Editing an antibody against an SCP2 domain-containing protein

The surface covered by this antibody Fv ran from a short stretch of helix near the target's N-terminus, across neighbouring strands, to two loops that each carried a lysine. The target was an SCP2 domain-containing protein from an Actinomycetes bacterium, possibly one domain of a longer chain. All structures and outcomes here were computed, and none was confirmed by experiment.

Target sequence: MKLLSDEWLAFVSEQAAALPRSEGASLVMQHVVSGSPSGKVQCWVELRDGELVDLAVGKRADATCTITWTYEDALAALRGADLDVAFMRGRLKLDGDYRSFMYDLRPVFASPEGQALLAAVRSVTED

Starting heavy and light chains: VH: EVQLVESGGVLVKPGGSLKLSCAASGFIFKFYAMSWVRQTPEKRLEWVATIDSNGKNPYYTDDVKGRFTVSRDNARNNLFLQMSHLRSEDTGIYYCSRSEGTDSLKFWGRGTTLTVSS VL: DIQMTQSPTSLSVSVGETVTITCRISENADDDLAWYQQKEGKSPQLLVYAADFLEDGVPSRFSGSGSGTQYSLKINSLQSEDFGNYYCQHDDSGVITFGGGTKVEIK

Co-folded model of the target and the binder:
Amino acid sequence: MKLLSDEWLAFVSEQAAALPRSEGASLVMQHVVSGSPSGKVQCWVELRDGELVDLAVGKRADATCTITWTYEDALAALRGADLDVAFMRGRLKLDGDYRSFMYDLRPVFASPEGQALLAAVRSVTED
Amino acid sequence: EVQLVESGGVLVKPGGSLKLSCAASGFIFKFYAMSWVRQTPEKRLEWVATIDSNGKNPYYTDDVKGRFTVSRDNARNNLFLQMSHLRSEDTGIYYCSRSEGTDSLKFWGRGTTLTVSS
Amino acid sequence: DIQMTQSPTSLSVSVGETVTITCRISENADDDLAWYQQKEGKSPQLLVYAADFLEDGVPSRFSGSGSGTQYSLKINSLQSEDFGNYYCQHDDSGVITFGGGTKVEIK
């Protein structure tokens, strides 16, 4: 599956059903991804207390946090690249409520369920 | 294959009401924001409304705020435009379109024609 | 309010000529600029997105360029099937604006 394709998003949505409840991990993330095969591509993800509410292609006007990165850096992050290092080196830009992204989501993705999600998604994602 | 089919355009008197529909197929409808764009008799394209993929965040051009309501039924893959207090300047061809992640409108329906005239 | 000025309003040209259509935007568009073609009796069709990305299946004689407040669509060696109306479009945080259109017609 190509990163950010419809089938990729559907797979992510299915795998995210197993994510644990994590109180306070609530945000609407706007992703802006440059350097894809189609240039700049956008999608958004809504979480409520660590659980996936919805995700979709395009812009979400009420997004609480905007994450800007390249297609290559998003692939690297999916494969385990350190997001704190990427941020400090300017490979990842955060606008808005960056605390929700950097801190509130960390327990979700550090959990066994979050790691299983990342591994499953990594296994189906093309380079 | 992506298909968008608009319907409901007719002749309506000023002040009237009308509901347009758009039937979508060939893609995962709930993943995409959907837009209504109209084309005036002078061939200008005017954005009318967009609704987010979850159906909860409608956006309107200023001219139609308070008169038009965009909505969607994700279970049936339908987009709607409820129009009221119609004016002659609302006359045109109404297209539904899928909003892309690239900030463009790649897929357009064939359009449905609304005429607002005495 | 975003103001978009598309020029020229019309062109009368022959097959084989090179055509340039310009879109000016009152504020920096940050490359959120698309171009559409509409042939008589048809729906608009996407040609270019993100200022200079060519949509799949669009002939390579079409190209987009520009940045900031000024963008262009170029048609090299115009073909008979290229006559019609052309529109630019900008998306400003969900608010969509179209240019006034350019009619390209046979001389």

Residues are numbered sequentially along each chain, not by an antibody scheme. At the start, heavy Phe31 and Tyr32 in CDR-H1 covered the target's helix and adjacent strand. Light Asp32, light Asp91 and heavy Asp103 all formed salt bridges with target Lys59, and light Asp32 also reached target Lys40. Each variant was made from the best design so far and compared with it.

The first variant, heavy K30Y+F31Y in CDR-H1, was predicted to bind worse. Heavy Phe31 had lain against target Leu9, Ala10 and Leu55, with a backbone hydrogen bond to target Val57. Tyrosine kept the leucines and that bond, but met Ala10 through a hydrogen bond to its backbone in place of packing. Heavy position 30 only grazed target Ala56 with either side chain. A hydroxyl may suit this greasy patch poorly, though the edits were not separated.

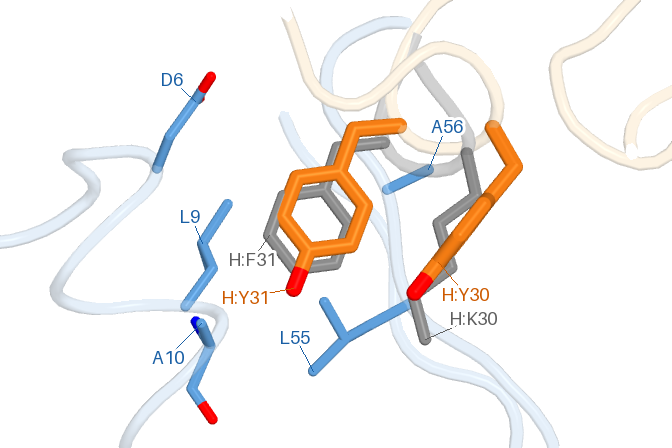
Heavy K30Y+F31Y near target Leu9, Ala10 and Leu55, with old side chains in gray, new ones in orange and target residues in blue. Only one of the repeated predictions is pictured each time, with dashes for its possible hydrogen bonds; only those that persist from model to model count as bonds in the text.

Heavy S104Q, in CDR-H3, ranked worse. Neither serine nor glutamine held a lasting contact with the target, yet heavy Asp103 lost its hydrogen bond to target Gln42 and light Phe53 left target Ser38. The longer side chain may have disturbed how the loop sat.

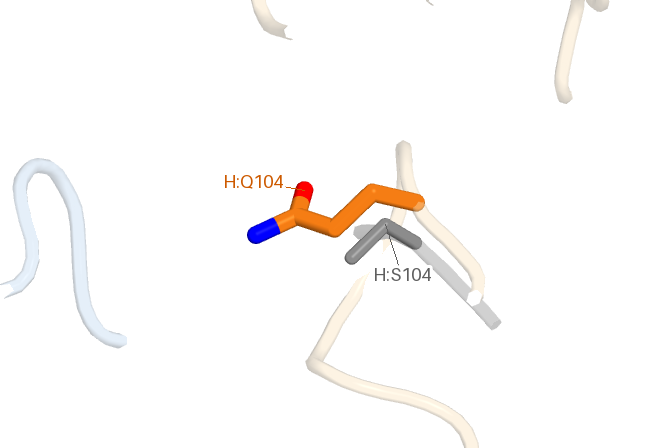
Heavy S104Q, with no target residue near enough to draw.

Combining heavy F31M+light D91M left the ranking about unchanged, and neither edit was kept. Heavy Met31 retained target Leu9, Ala10 and the backbone bond to Val57, but lost Leu55. In CDR-L3, light Met91 merely brushed target Lys59, where aspartate had made a salt bridge. The other aspartates around that lysine may have cushioned the loss.

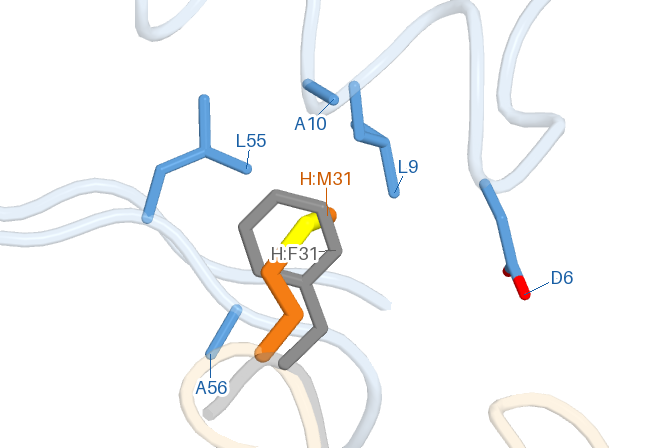
Heavy F31M beside target Leu9, Ala10 and Leu55.

With heavy A33V, the antibody was predicted to bind more weakly. This CDR-H1 alanine had skimmed target Val57, and valine added only a faint touch on target Lys59. Meanwhile light Asp91 traded its salt bridge with Lys59 for a hydrogen bond involving backbone. The branched side chain perhaps crowded the lysine's surroundings.

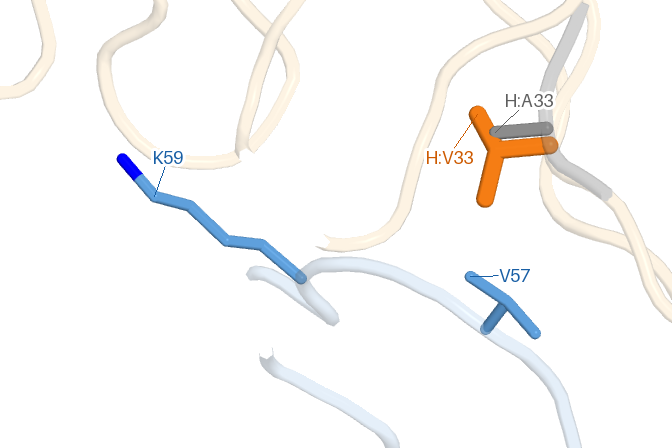
Heavy A33V beside target Val57 and Lys59.

The pair heavy T102M+light Y49V ranked worse. In CDR-H3, heavy Thr102 had lightly touched target Ser38, Lys40 and Val41, while the framework residue light Tyr49 rested on Ser38. Neither replacement stayed in contact. Heavy Ile28 gained packing against target Asp6, but heavy Gly101 lost its backbone bond to target Gln42 and light Asp91 lost its salt bridge. Either edit could have been responsible.

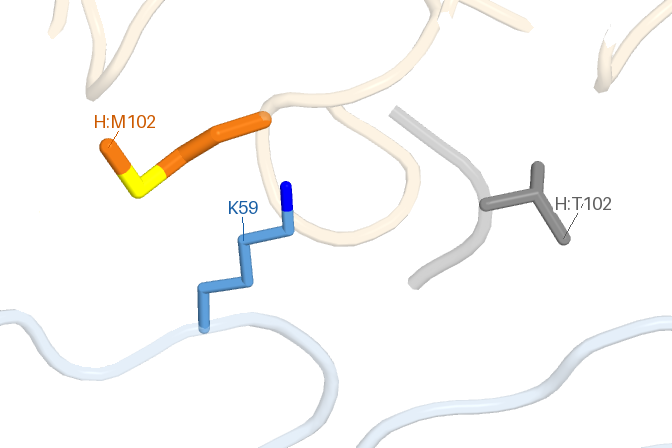
Heavy T102M near target Lys59, with the old binder laid onto the new pose.

Heavy Y59H+T102I was predicted to bind worse. Heavy Tyr59, in CDR-H2, had leaned on target Ala61 and hydrogen-bonded to its backbone, and the shorter histidine did neither. Heavy Ile102 settled against target Lys40 and Gln42, but the hydrogen bonds from heavy Gly101 and Asp103 to Gln42 disappeared, as did the contact of light Tyr49 with target Ser38. The new packing apparently did not repay these losses.

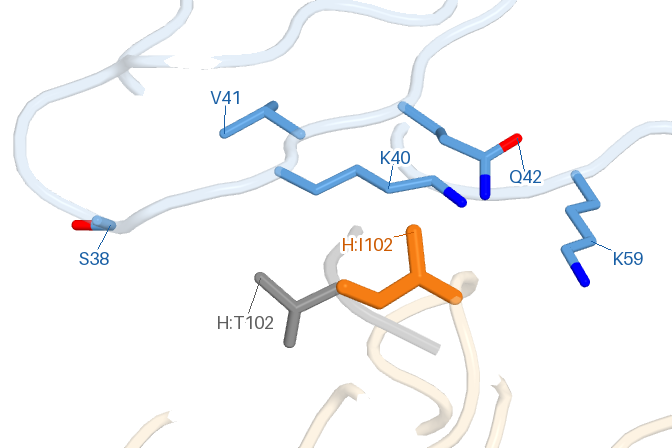
Heavy T102I among target Ser38, Lys40, Val41 and Gln42.

Light F53Y+S93V was predicted to bind more tightly and became the best design so far. In CDR-L2, light Tyr53 kept the phenylalanine's contact with target Gly39 but not with Ser38. In CDR-L3, light Ser93 had hardly reached target Lys59, whereas valine nestled against both Lys59 and Ala61, although light Asp91 lost its salt bridge. A lysine's hydrocarbon stem offers a good surface for a small nonpolar group, which makes the valine a plausible contributor, but neither edit was tested alone.

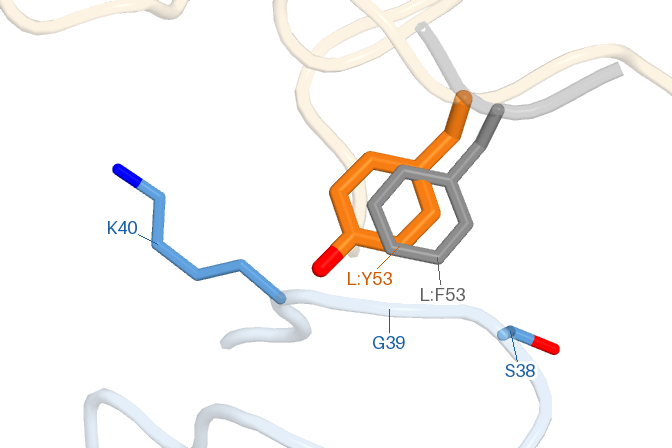
Light F53Y beside target Ser38, Gly39 and Lys40.

On that background, heavy S53F+N54K in CDR-H2 ranked worse. Both original residues had only fringed the target's strands. Heavy Phe53 now covered target Trp44, Asp54 and Ala56, and heavy Lys54 formed a salt bridge with Asp54. Across the interface, however, light Asp32 lost its bridge to target Lys40, and light Tyr49 and Tyr53 came off target Ser38 and Gly39. Bulk on one side may have tilted the antibody away from the other.

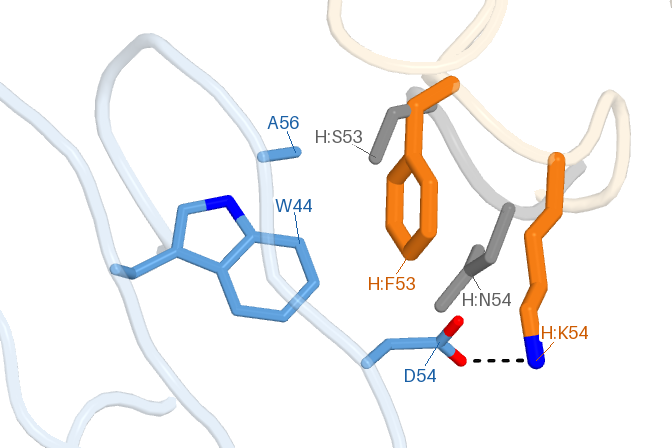
Heavy S53F+N54K against target Trp44, Asp54 and Ala56.

Predicted binding was far weaker for heavy N54F+T102V. Heavy Phe54 pressed on target Trp44 and Asp54, which asparagine had only brushed, and heavy Val102 and light Tyr53 gained packing against target Lys40. Light Asp32 again lost its bridge to Lys40, light Tyr49 left target Ser38, and the hydrogen bonding of heavy Gly101 to target Gln42 rearranged. Covering a carboxylate with a nonpolar ring could be costly, but the contacts did not clearly explain so large a drop.

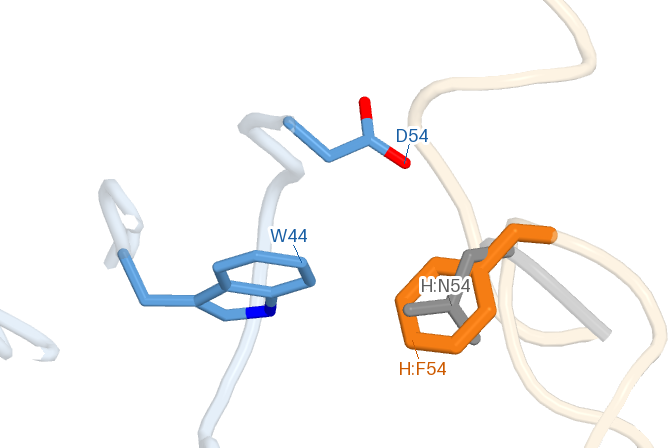
Heavy N54F beside target Trp44 and Asp54.

Heavy F27Y+light V93M ranked about level with the best design so far and was not kept. Heavy position 27, in CDR-H1, lost its slight touch on target Asp6. Light Met93 gave up the valine's packing and only grazed target Lys59. In return, light Asp91 recovered its salt bridge and heavy Tyr59 rested on target Ala61, so gains and losses may have cancelled.

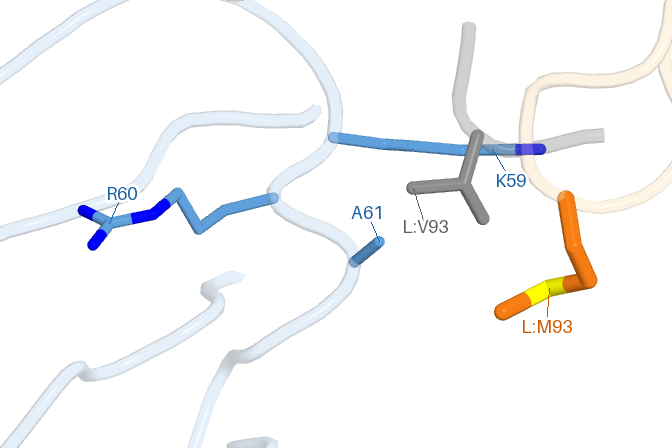
Light V93M near target Lys59, Arg60 and Ala61.

Heavy T102M on its own made no clear difference to predicted binding, and threonine stayed. Methionine lay firmly against target Lys40 and Gln42, light Tyr53 reached Lys40, and heavy Asn54 gained a hydrogen bond to target Asp54. Against that, the heavy Gly101 backbone bond, the light Asp32 bridge to Lys40 and the light Tyr49 contact were lost. This cast some suspicion on light Y49V in the earlier pair, though the background had since changed.

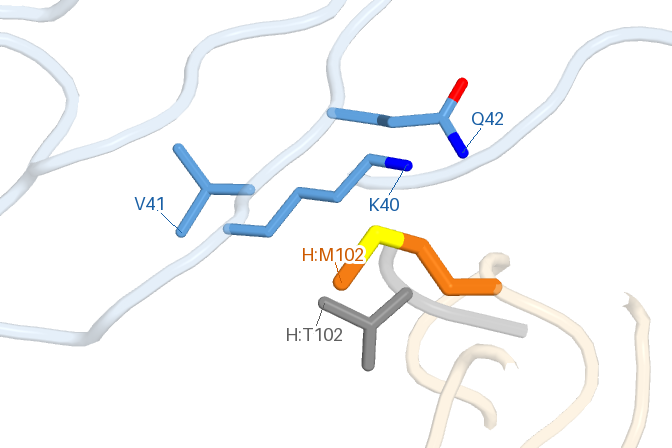
Heavy T102M by target Lys40, Val41 and Gln42, with the old binder laid onto the new pose.

Heavy F31V+Y32F was predicted to bind more weakly. Heavy Val31 kept the backbone bond to target Val57 and touched target Asp6, but lost Leu9, Ala10 and Leu55. Heavy Phe32 still covered Asp6 and Val57, yet had no hydroxyl to hydrogen-bond to the aspartate. New contacts from heavy Ile28 and Ser53 seemingly could not compensate, and either loss may have mattered.

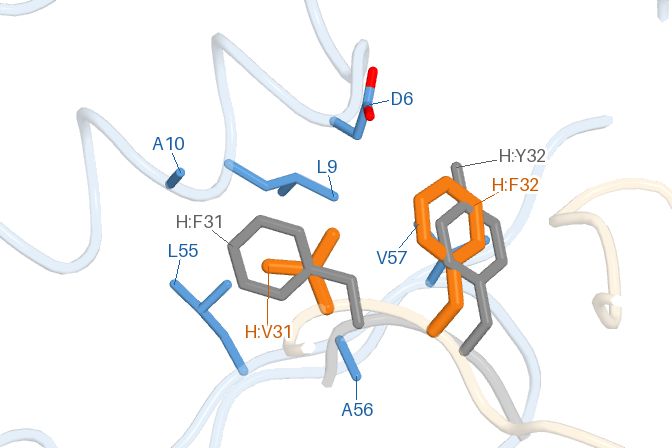
Heavy F31V+Y32F facing target Asp6, Leu9, Ala10, Leu55 and Val57.

For heavy N57E, in CDR-H2, the ranking hardly moved, and the edit was dropped. Neither side chain engaged the target consistently, so the added charge presumably had little to act on.

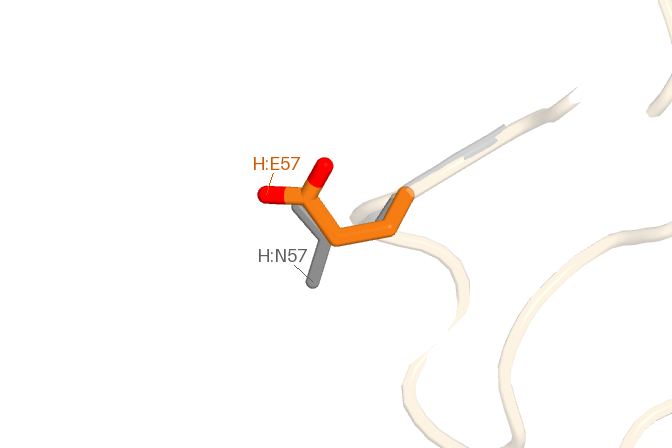
Heavy N57E, with no target residue within drawing range.

Heavy D103G ranked better and was carried forward. The aspartate had hydrogen-bonded to target Gln42 and both leaned on and paired with target Lys59, while glycine made no lasting contact. Heavy Gly101 also lost its backbone bond, and light Tyr49 its packing. However, light Asp91 regained its salt bridge to Lys59, and heavy Thr102 and light Tyr53 closed onto target Lys40. Perhaps the acids had been competing for one lysine, or glycine let CDR-H3 relax into a better fit.

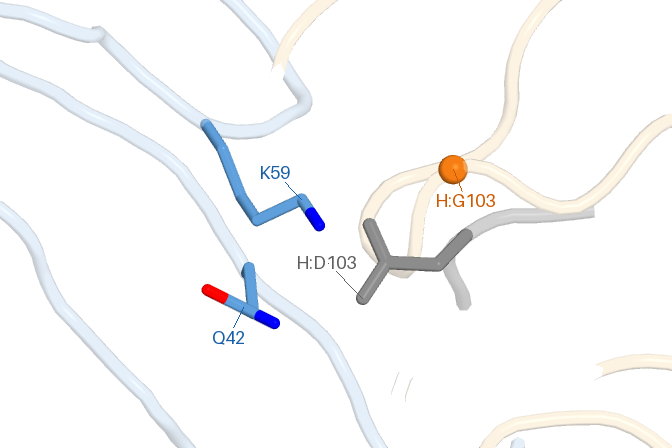
Heavy D103G near target Gln42 and Lys59.

The variant heavy S53R ranked far worse. Serine had just reached target Trp44 and Ala56, and with arginine the complex could not be modelled reliably, leaving no contacts to interpret. Together with the earlier phenylalanine variant, this suggested little room for a large side chain here, even with the acidic target Asp54 nearby.

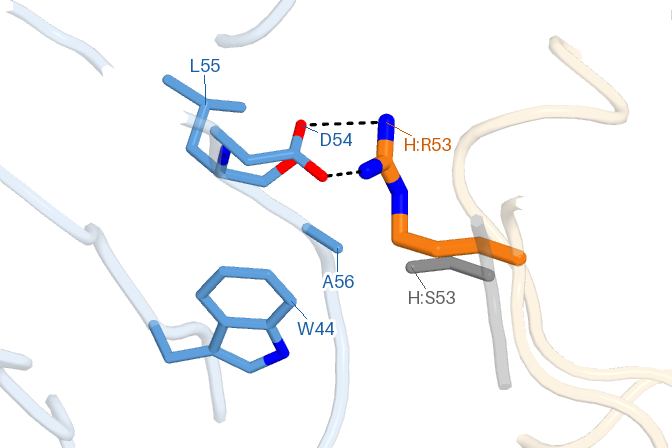
Heavy S53R near target Trp44, Asp54, Leu55 and Ala56.

Heavy K30R+light D30N was predicted to bind better, and both edits were kept. Neither original residue had a stable contact in the best design so far. Heavy Arg30 now grazed target Ala10, and light Asn30, in CDR-L1, grazed target Lys59. Such slight contacts did not explain the gain. Removing a negative charge near the light-chain aspartates may have helped, but the credit could not be divided.

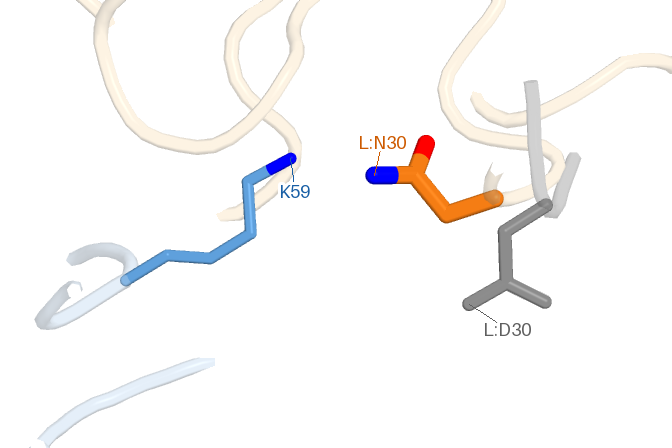
Light D30N near target Lys59.

With light D91I, predicted binding became far weaker. Light Asp91 had held target Lys59 by a salt bridge and a hydrogen bond involving backbone. Isoleucine made neither, and light Val93 lost its packing on the lysine too. Methionine had been tolerated here in an earlier pair, when heavy Asp103 was still present. Light Asp91 may have mattered more once that acid was gone, or the branched isoleucine may simply have fitted worse.

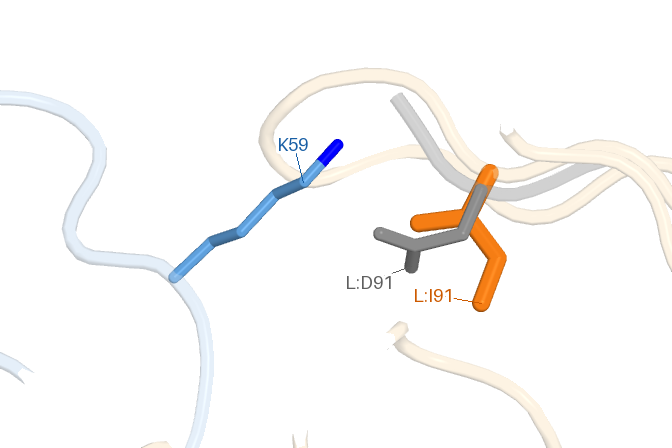
Light D91I beside target Lys59.

The best design overall carried heavy K30R+D103G and light D30N+F53Y+S93V. It ranked far better than the start, and its interface was predicted with confidence.

Final heavy and light chains: VH: EVQLVESGGVLVKPGGSLKLSCAASGFIFRFYAMSWVRQTPEKRLEWVATIDSNGKNPYYTDDVKGRFTVSRDNARNNLFLQMSHLRSEDTGIYYCSRSEGTGSLKFWGRGTTLTVSS VL: DIQMTQSPTSLSVSVGETVTITCRISENANDDLAWYQQKEGKSPQLLVYAADYLEDGVPSRFSGSGSGTQYSLKINSLQSEDFGNYYCQHDDVGVITFGGGTKVEIK

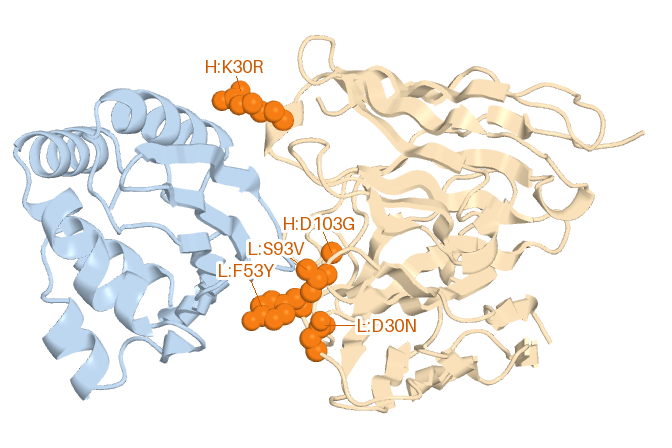
The whole final complex, with the target in pale blue, the binder in pale orange and side chains that differ from the start as orange spheres.

For this target, the predictions favored a large nonpolar side chain at heavy 31, phenylalanine or possibly methionine, over target Leu9, Ala10 and Leu55, with its backbone bonded to target Val57. Beside it, heavy Tyr32 supplied a hydroxyl for target Asp6, which heavy Ile28 also touched. At the loops, the favored arrangement gave the lysines both charge and cover. Light Asp32 bridged target Lys40 and Lys59 and hydrogen-bonded to Gln42, light Asp91 held Lys59, and light Val93 lay along target Lys59, Arg60 and Ala61. Heavy Thr102 and light Tyr53 flanked Lys40, while light Tyr49 bonded to the backbone of target Ser38.

The predictions preferred glycine to a further acid at heavy 103, and small residues at heavy 33, 53 and 104. They argued against isoleucine at light 91 and, from paired edits only, against bulk at heavy 54. Larger nonpolar side chains at heavy 102 brought no predicted benefit, and new contacts there or in CDR-H2 often came with losses elsewhere.